RNA pyrophosphohydrolase is a bacterial enzyme that removes pyrophosphate from the 5′ end of RNA. The site considered here runs from a helical surface, rich in nonpolar and basic side chains, across a strand edge to a neighbouring loop. Its partner is a 69-residue minibinder with three helices.

Target sequence: MIDSDGFRPNVGIILANEAGQVLWARRINQEAWQFPQGGINDRETPEEALYRELNEEVGLEAGDVRILACTRGWLRYRLPQRLVRTHSQPLCIGQKQKWFLLRLMSDEARVRMDITSKPEFDGWRWVSYWYPLGQVVTFKREVYRRALKELAPRLLARD

Starting binder: NKKIIRILKEMIRILTEMMMDLDDDNEDSDEIEKIILSMHFILVQLLAYFQGIKPRVKTIEDMKREREQ

Backbone model:
């Protein structure tokens, strides 16, 4: 799972509605907000991990969404030193992420965050597309900036 | 208020296009980015005012109630 450089592969989820707003989630028992994200298992493709995490954390199924775009390469961030588990093997120093822009095709009432017995989030709201860039924790900000800029053309595309 | 809402939505869309067009190699781009994000935030707040929308977090409890209806 963790690569030779110490980075854990991960997917990020930017779920947009028809108005171009995106789902912004509050971590359970915290005043910390983020896009949903999750690790890629050893035998999963990024898209397989996307649908598993979408279901586990947001309660949606593949038929509830349409993939509009995915970032082309890995976007990496390092964890702050205080969050690095120095006694873990293998050592994880950060994450490398592929980001997916999704369009919600179903009613937003289908969103659920209590699918698993240990929810990651305790609430969510719609925010404007760029709002997360100014709000996310500092060590994730550059990854968010690059993902949001790369994916934005597909948000604006007209049929 | 329909015209104002339409104008605000278009301004927000234009700011998104400006964000995409910024040259990451320019030294001034970081400051320009901050200004555009500030404008975007202000316009989103103004749009919410005209729409009568107050930001509301949907909690797990809220989601459960919606499913039971």
């Amino acid at each position: 799972m963790i690569d030779s450089d110490g980075f854990r592969p991960n997917v990020g989820i930017i779920l947009a509605n028809e108005a171009g707003q995106v789902l912004w989630a509050r971590r359970i028992n915290q005043e910390a907000w983020q896009f949903p994200q999750g690790g890629i298992n050893d035998r999963e493709t990024p898209e397989e991990a996307l649908y598993r995490e979408l279901n586990e954390e947001v309660g949606l199924e593949a038929g509830d969404v349409r993939i509009l775009a995915c970032t082309r390469g890995w976007l990496r961030y390092r964890l702050p030193q205080r969050l690095v588990r120095t006694h873990s093997q293998p050592l994880c120093i950060g994450q490398k992420q592929k980001w997916f822009l999704l369009r919600l095709m179903s009613d937003e009432a289908r969103v659920r965050m209590d699918i698993t017995s240990k929810p990651e989030f305790d609430g969510w709201r719609w925010v404007s597309y760029w709002y997360p860039l100014g709000q996310v924790v500092t060590f994730k900000r550059e990854v968010y900036r690059r993902a949001l800029k790369e994916l934005a053309p597909r948000l604006l595309a007209r049929d | 208020n329909k015209k104002i809402i339409r104008i605000l939505k278009e301004m927000i869309r234009i700011l998104t296009e400006m964000m995409m067009d910024l040259d990451d190699d320019n030294e001034d781009s970081d400051e320009i980015e901050k200004i555009i994000l500030s404008m975007h935030f202000i316009l989103v707040q103004l749009l919410a005012y005209f729409q009568g929308i107050k930001p509301r977090v949907k909690t797990i409890e809220d989601m459960k109630r919606e499913r039971e209806q």

All structures and binding outcomes described here are computed predictions, and none comes from an assay. Each mutant is made from the working design, the best binder so far, and compared with it. Substitutions always refer to the binder.

## Mutant 1: p.Lys58Met and p.Ile60Tyr

Binder Lys58 forms a salt bridge with target Glu108 and pairs its backbone with target Trp124. Binder Ile60 rests against target Met113, Asp114, Pro119 and Asp122. With p.Lys58Met and p.Ile60Tyr, the predicted grip on the target loosens. Methionine keeps the backbone pairing but cannot form the salt bridge, and tyrosine packs only against Asp114. Either the lost charge or the bulky ring could be responsible.

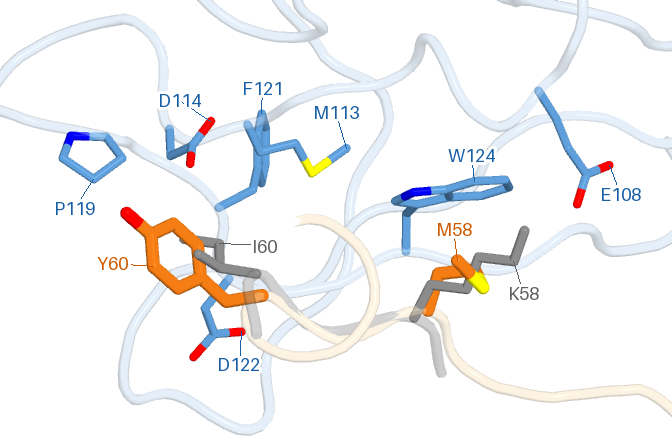
Substitutions p.Lys58Met and p.Ile60Tyr near target Glu108, Asp114 and Trp124, with old side chains gray, new ones orange and target residues blue. These views use one predicted model apiece and draw its polar contacts as dashes; a bond that most other predictions lack is treated as absent in the text.

## Mutant 2: p.Leu22Met and p.Ile60Glu

Consider p.Leu22Met, at a loop residue that grazes target Lys149, and p.Ile60Glu, at the isoleucine lying on the target's loop. Predicted affinity is lowered. No reliable pose emerges, so the new contacts are unknown, although a glutamate might be repelled by target Asp114 and Asp122.

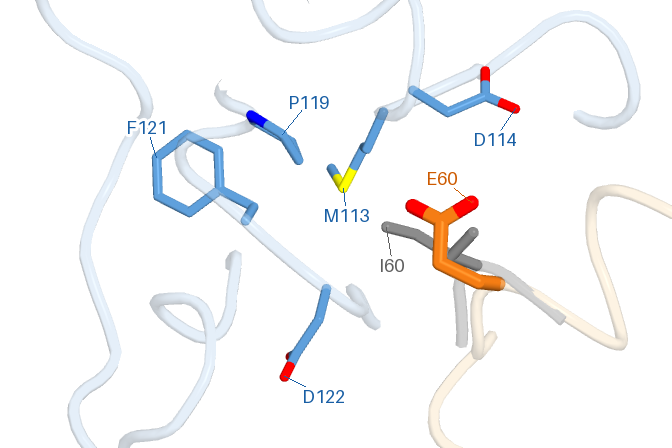
The site of p.Ile60Glu, with target Met113, Asp114, Pro119 and Asp122.

## Mutant 3: p.Thr16Ile and p.Glu17Ile

In the binder's first helix, Thr16 hydrogen-bonds to target Trp130, while Glu17 just reaches target Leu156. The binder with p.Thr16Ile and p.Glu17Ile is predicted to be comparable to the working design. Ile16 loses the hydrogen bond but preserves packing against target Trp130 and Leu156, suggesting that the bond is dispensable.

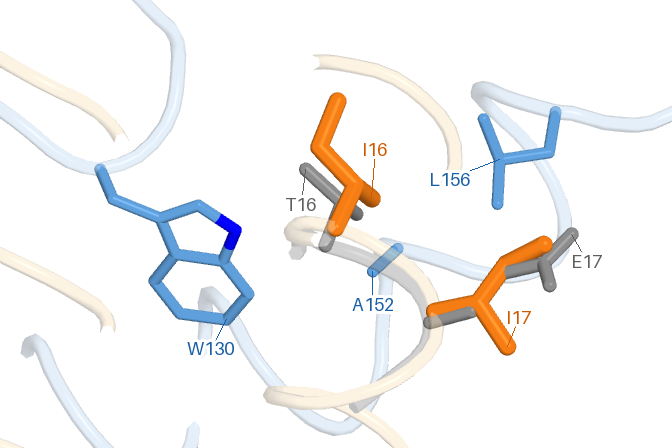
Substitutions p.Thr16Ile and p.Glu17Ile beside target Trp130, Ala152 and Leu156.

## Mutant 4: p.Met63Trp

Met63, in the binder's third helix, nestles among target Val111, Arg112, Met113 and Trp124. The modelled grip of the p.Met63Trp variant loosens. Tryptophan trades target Val111 for Asp114, while binder Ile60 loses some packing and Lys58 its salt bridge. The rigid ring probably displaces neighbours that a flexible methionine accommodates.

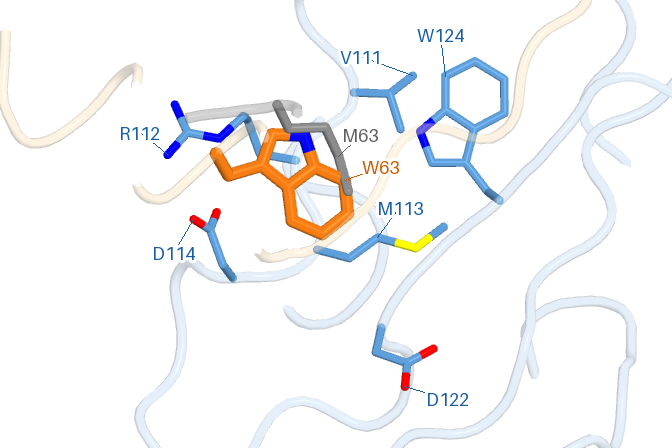
Substitution p.Met63Trp among target Val111, Arg112, Met113 and Trp124.

## Mutant 5: p.Met20Ile

Consider p.Met20Ile, at a first-helix residue touching target Ala152, Pro153 and Leu156. Predicted affinity is greatly raised, and this mutant becomes the working design. Isoleucine retains only Ala152 and Pro153, so the contacts alone do not explain the gain. A compact, branched side chain may fit this surface while giving up less freedom of movement.

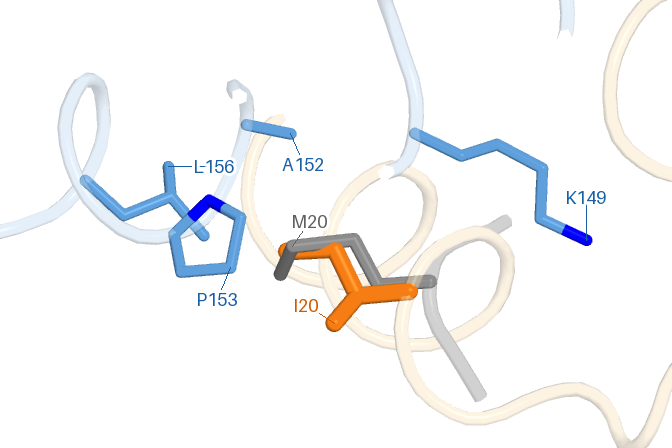
Substitution p.Met20Ile beside target Ala152, Pro153 and Leu156.

## Mutant 6: p.Asp24Glu and p.Pro55Thr

In the binder's loops, Asp24 forms salt bridges with target Arg145 and Lys149, and Pro55 brushes target Arg125. The binder with p.Asp24Glu and p.Pro55Thr is predicted to be a far weaker hit. Thr55 gains a backbone hydrogen bond to Arg125, but Glu24 holds only Lys149, which binder Glu33 releases. The rearranged charges may contribute, though they do not readily explain so large a decline.

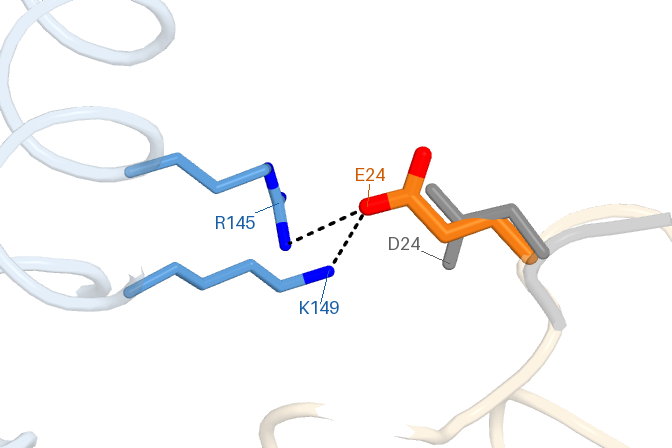
Substitution p.Asp24Glu near target Arg145 and Lys149, with the old binder laid onto the new pose.

## Mutant 7: p.Leu37Trp and p.Lys58Trp

Leu37, in the binder's second helix, lies against target Trp130 and Leu133, while binder Lys58 engages target Glu108 and Trp124. With p.Leu37Trp and p.Lys58Trp, the computed grip loosens sharply. The rings reach additional target residues, Gly134 and Ala109 respectively, but salt bridges to target Glu108, Arg145 and Lys149 are lost. The added bulk may shift the binder, although neither substitution can be blamed alone.

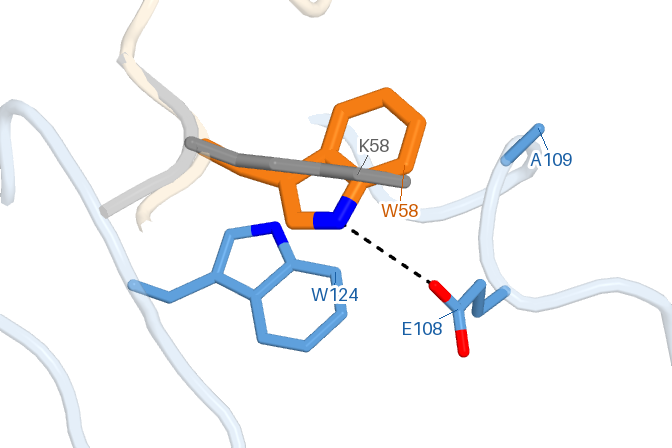
Substitution p.Lys58Trp beside target Glu108, Ala109 and Trp124.

## Mutant 8: p.Val44Ser

Consider p.Val44Ser, where the second helix meets target Ser128. Predicted affinity is neither raised nor lowered, and valine stays. Serine makes only glancing contact with Ser128, which suggests that the valine's packing contributes little in this design.

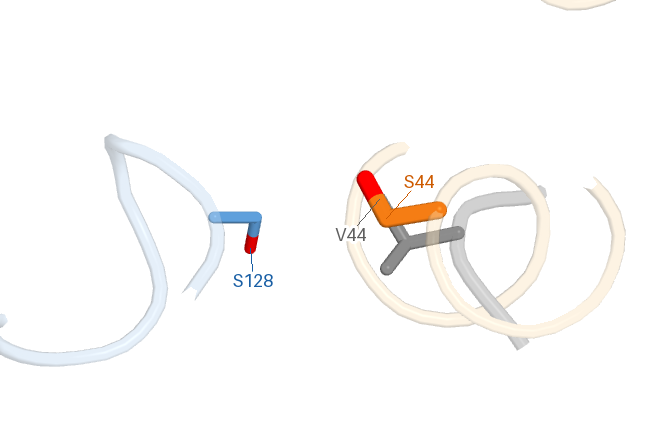
Substitution p.Val44Ser opposite target Ser128.

## Mutant 9: p.Leu37Ile and p.Pro55Thr

Binder Leu37 contacts target Trp130 and Leu133, and binder Pro55 lightly touches target Arg125. The binder with p.Leu37Ile and p.Pro55Thr is a stronger predicted hit, and both substitutions are carried forward. Ile37 keeps the same partners, and Thr55 makes a backbone hydrogen bond to Arg125. Binder Arg13 and Leu22 gain contacts with target Leu156 and Lys149, respectively.

A better seating of the helices may underlie the gain, but the credit cannot be divided. The salt bridges lost in mutant 6 are lost here too, so their loss alone is unlikely to explain that decline.

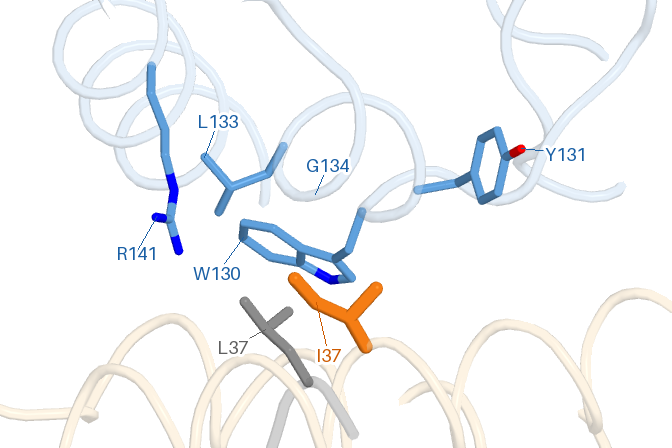
Substitution p.Leu37Ile beside target Trp130, Tyr131 and Leu133.

## Mutant 10: p.Glu33Tyr and p.Lys54Met

Binder Glu33 now rests on target Leu133 and pairs with target Arg145, while binder Lys54 skims target Trp126. The predicted grip of the variant with p.Glu33Tyr and p.Lys54Met loosens. Tyrosine keeps the packing without the salt bridge, and Met54 remains marginal. Removing an acid from this basic neighbourhood is the likelier cause.

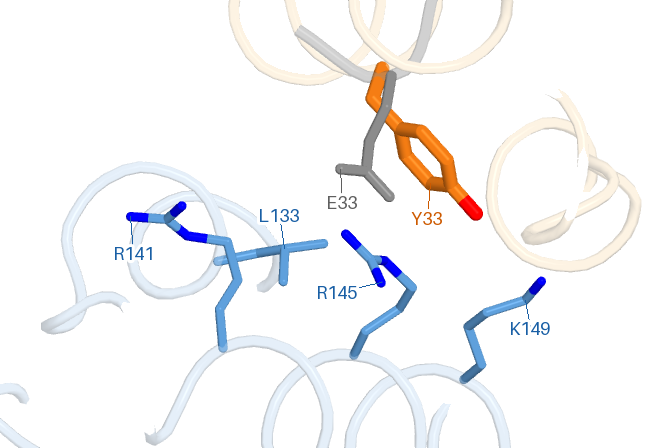
Substitution p.Glu33Tyr near target Leu133, Arg141 and Arg145.

## Mutant 11: p.Met63Tyr and p.Arg67Asn

Consider p.Met63Tyr and p.Arg67Asn. The methionine sits between the target's loop and Trp124, while the arginine lies along target Arg112 and pairs with target Asp114. Computed affinity is lowered. Tyrosine hydrogen-bonds to target Trp124 and the Val111 backbone but stops packing against Met113 and Trp124, and asparagine scarcely reaches Arg112. The new polar bonds apparently fail to repay what is lost.

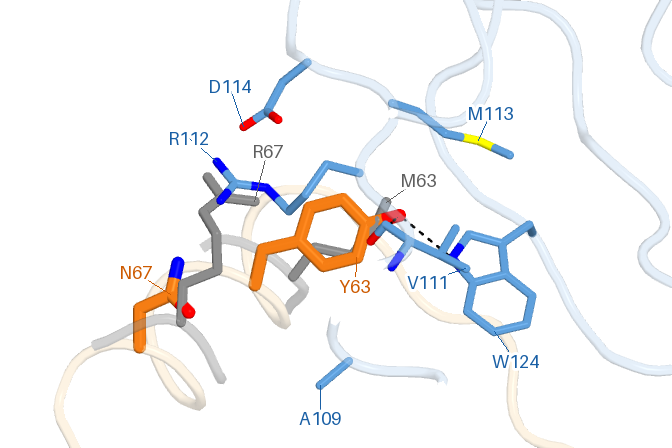
Substitutions p.Met63Tyr and p.Arg67Asn near target Val111, Arg112, Asp114 and Trp124.

## Mutant 12: p.Glu33Val and p.Arg67Lys

Binder Glu33 and Arg67 form salt bridges with target Arg145 and Asp114, respectively. The binder with p.Glu33Val and p.Arg67Lys is predicted to be a weaker hit. Both bridges disappear, even though lysine conserves the positive charge, and binder Ile60 and Met63 lose some packing. This again suggests a need for the acid at position 33, without isolating it.

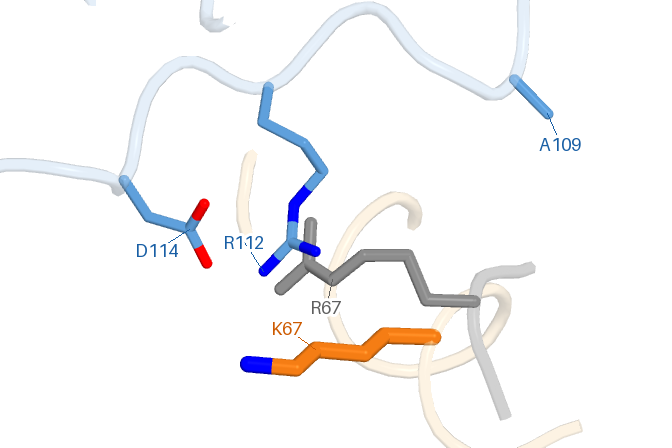
Substitution p.Arg67Lys beside target Ala109, Arg112 and Asp114.

## Mutant 13: p.Asp24Glu

Binder Asp24 now pairs with target Lys149 and lies near the like charge of target Glu142. The modelled grip of the p.Asp24Glu variant neither tightens nor loosens. Glutamate reproduces both relationships, although binder Leu22 loses its backbone hydrogen bond. The contrast with mutant 6 suggests that the effect of a longer acid depends on the surrounding sequence.

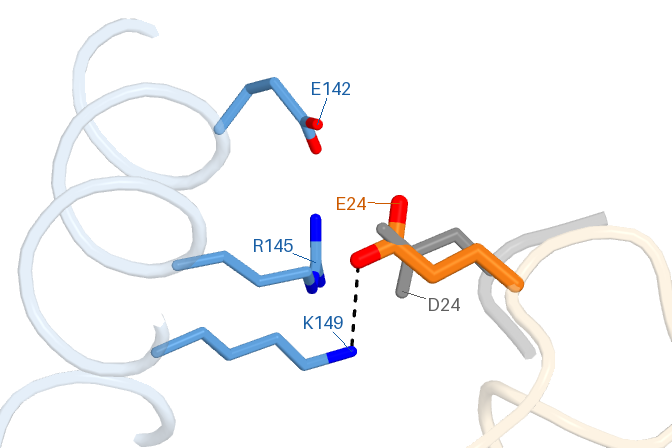
Substitution p.Asp24Glu near target Glu142, Arg145 and Lys149.

## Mutant 14: p.Thr16Ser and p.Asn26Ile

Consider p.Thr16Ser, at the hydrogen-bond partner of target Trp130, and p.Asn26Ile, at a loop residue with no lasting target contact. Expected affinity is essentially unchanged. Serine preserves both the bond and the packing, and Ile26 stays unengaged, so the threonine's methyl group seems unnecessary.

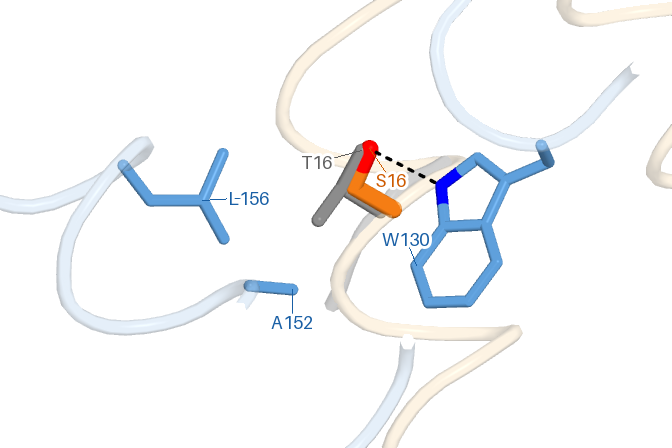
Substitution p.Thr16Ser beside target Trp130, Ala152 and Leu156.

## Mutant 15: p.Val44Ser and p.Gln51Leu

Binder Val44 now touches target Gln21 and Ser128, while Gln51, farther along the same helix, grazes target Ala19. The binder with p.Val44Ser and p.Gln51Leu is a stronger predicted hit and becomes the working design. Ser44 hydrogen-bonds to Gln21, Leu51 settles onto Ala19, and binder Ile53 gains contact with target Glu18. Since serine alone made no difference earlier, leucine's nonpolar contact is a plausible cause, though the new hydrogen bond may also help.

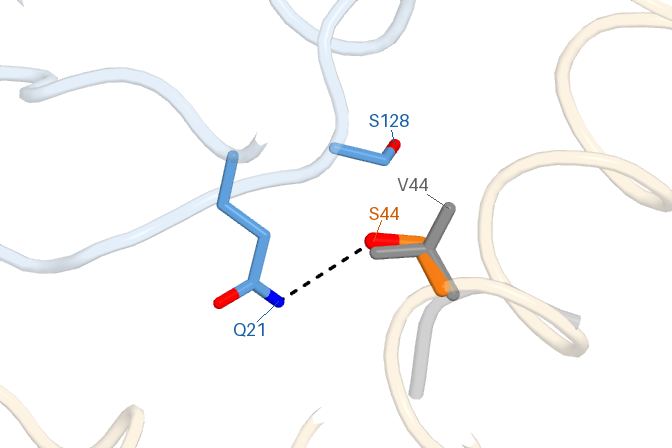
Substitution p.Val44Ser beside target Gln21 and Ser128.

## Mutant 16: p.Ser29Gly and p.Ile60Pro

Binder Ser29 has no persistent target partner, whereas Ile60 lies on the target's loop and pairs its backbone with target Asp122. With p.Ser29Gly and p.Ile60Pro, the predicted grip neither tightens nor loosens. Proline, lacking an amide hydrogen, loses that pairing and packs only against target Asp114. Binder Arg67 loses its salt bridge, but it and Met63 now reach target Ala109, which may compensate.

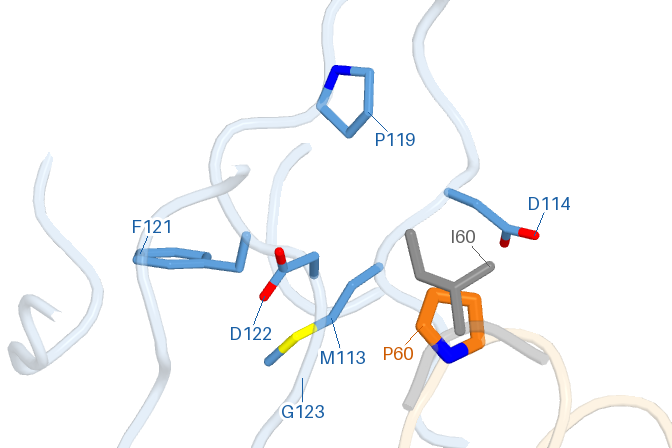
Substitution p.Ile60Pro near target Met113, Asp114, Pro119 and Asp122.

## Mutant 17: p.Asp24Glu and p.Glu66Leu

Consider p.Asp24Glu, at the partner of target Lys149, and p.Glu66Leu, at a residue that just reaches target Ala109. Predicted affinity is neither raised nor lowered. Glu24 adds a salt bridge to target Arg146 but approaches target Glu142, and Leu66 makes no stable contact. Small losses at binder Leu22, Ile53 and Ile60 may offset any gain.

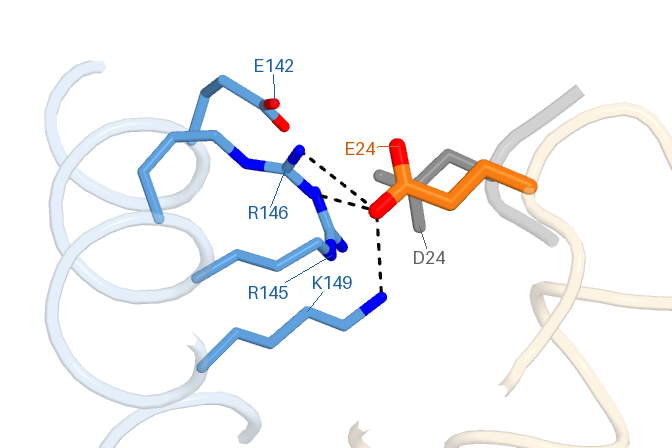
Substitution p.Asp24Glu among target Glu142, Arg145, Arg146 and Lys149.

## What the target asks of a binder

The best design overall is mutant 15, which carries p.Met20Ile, p.Leu37Ile, p.Val44Ser, p.Gln51Leu and p.Pro55Thr. Its interface is confidently modelled, and it is predicted to bind far better than the starting binder.

Final binder: NKKIIRILKEMIRILTEMMIDLDDDNEDSDEIEKIIISMHFILSQLLAYFLGIKTRVKTIEDMKREREQ

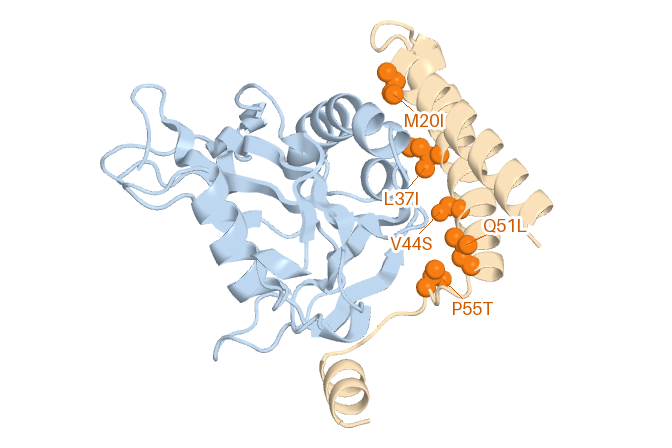
The whole final complex, with the target pale blue, the binder pale orange and side chains that differ from the start as orange spheres.

The predictions favor moderately sized nonpolar side chains against the target's helices. Isoleucine at binder position 20, facing target Ala152 and Pro153, is the only substitution that helps in isolation. Binder Met19, Ile37 and His40 surround target Trp130, along with position 16, which accepts threonine, serine or isoleucine. Nearby, the target's basic residues appear to favor glutamate at binder position 33, while either acid serves at position 24 in the later designs.

Toward the target's strands, the favored combination is a small hydroxyl at binder position 44, leucine at 51 and backbone hydrogen bonds from Thr55 and Lys58, the latter also pairing with target Glu108. At the target's loop, the predictions favor a flexible methionine at binder position 63, flanked by Ile60 and Arg67, although proline is tolerated at 60.

They disfavor removing the charges at binder positions 33 and 58, shortening Arg67, placing an acid at 60, and introducing aromatic rings at 37, 58, 60 or 63. Most of these cautions rest on paired substitutions, but together they suggest that this site rewards close fit and complementary charge more than added bulk.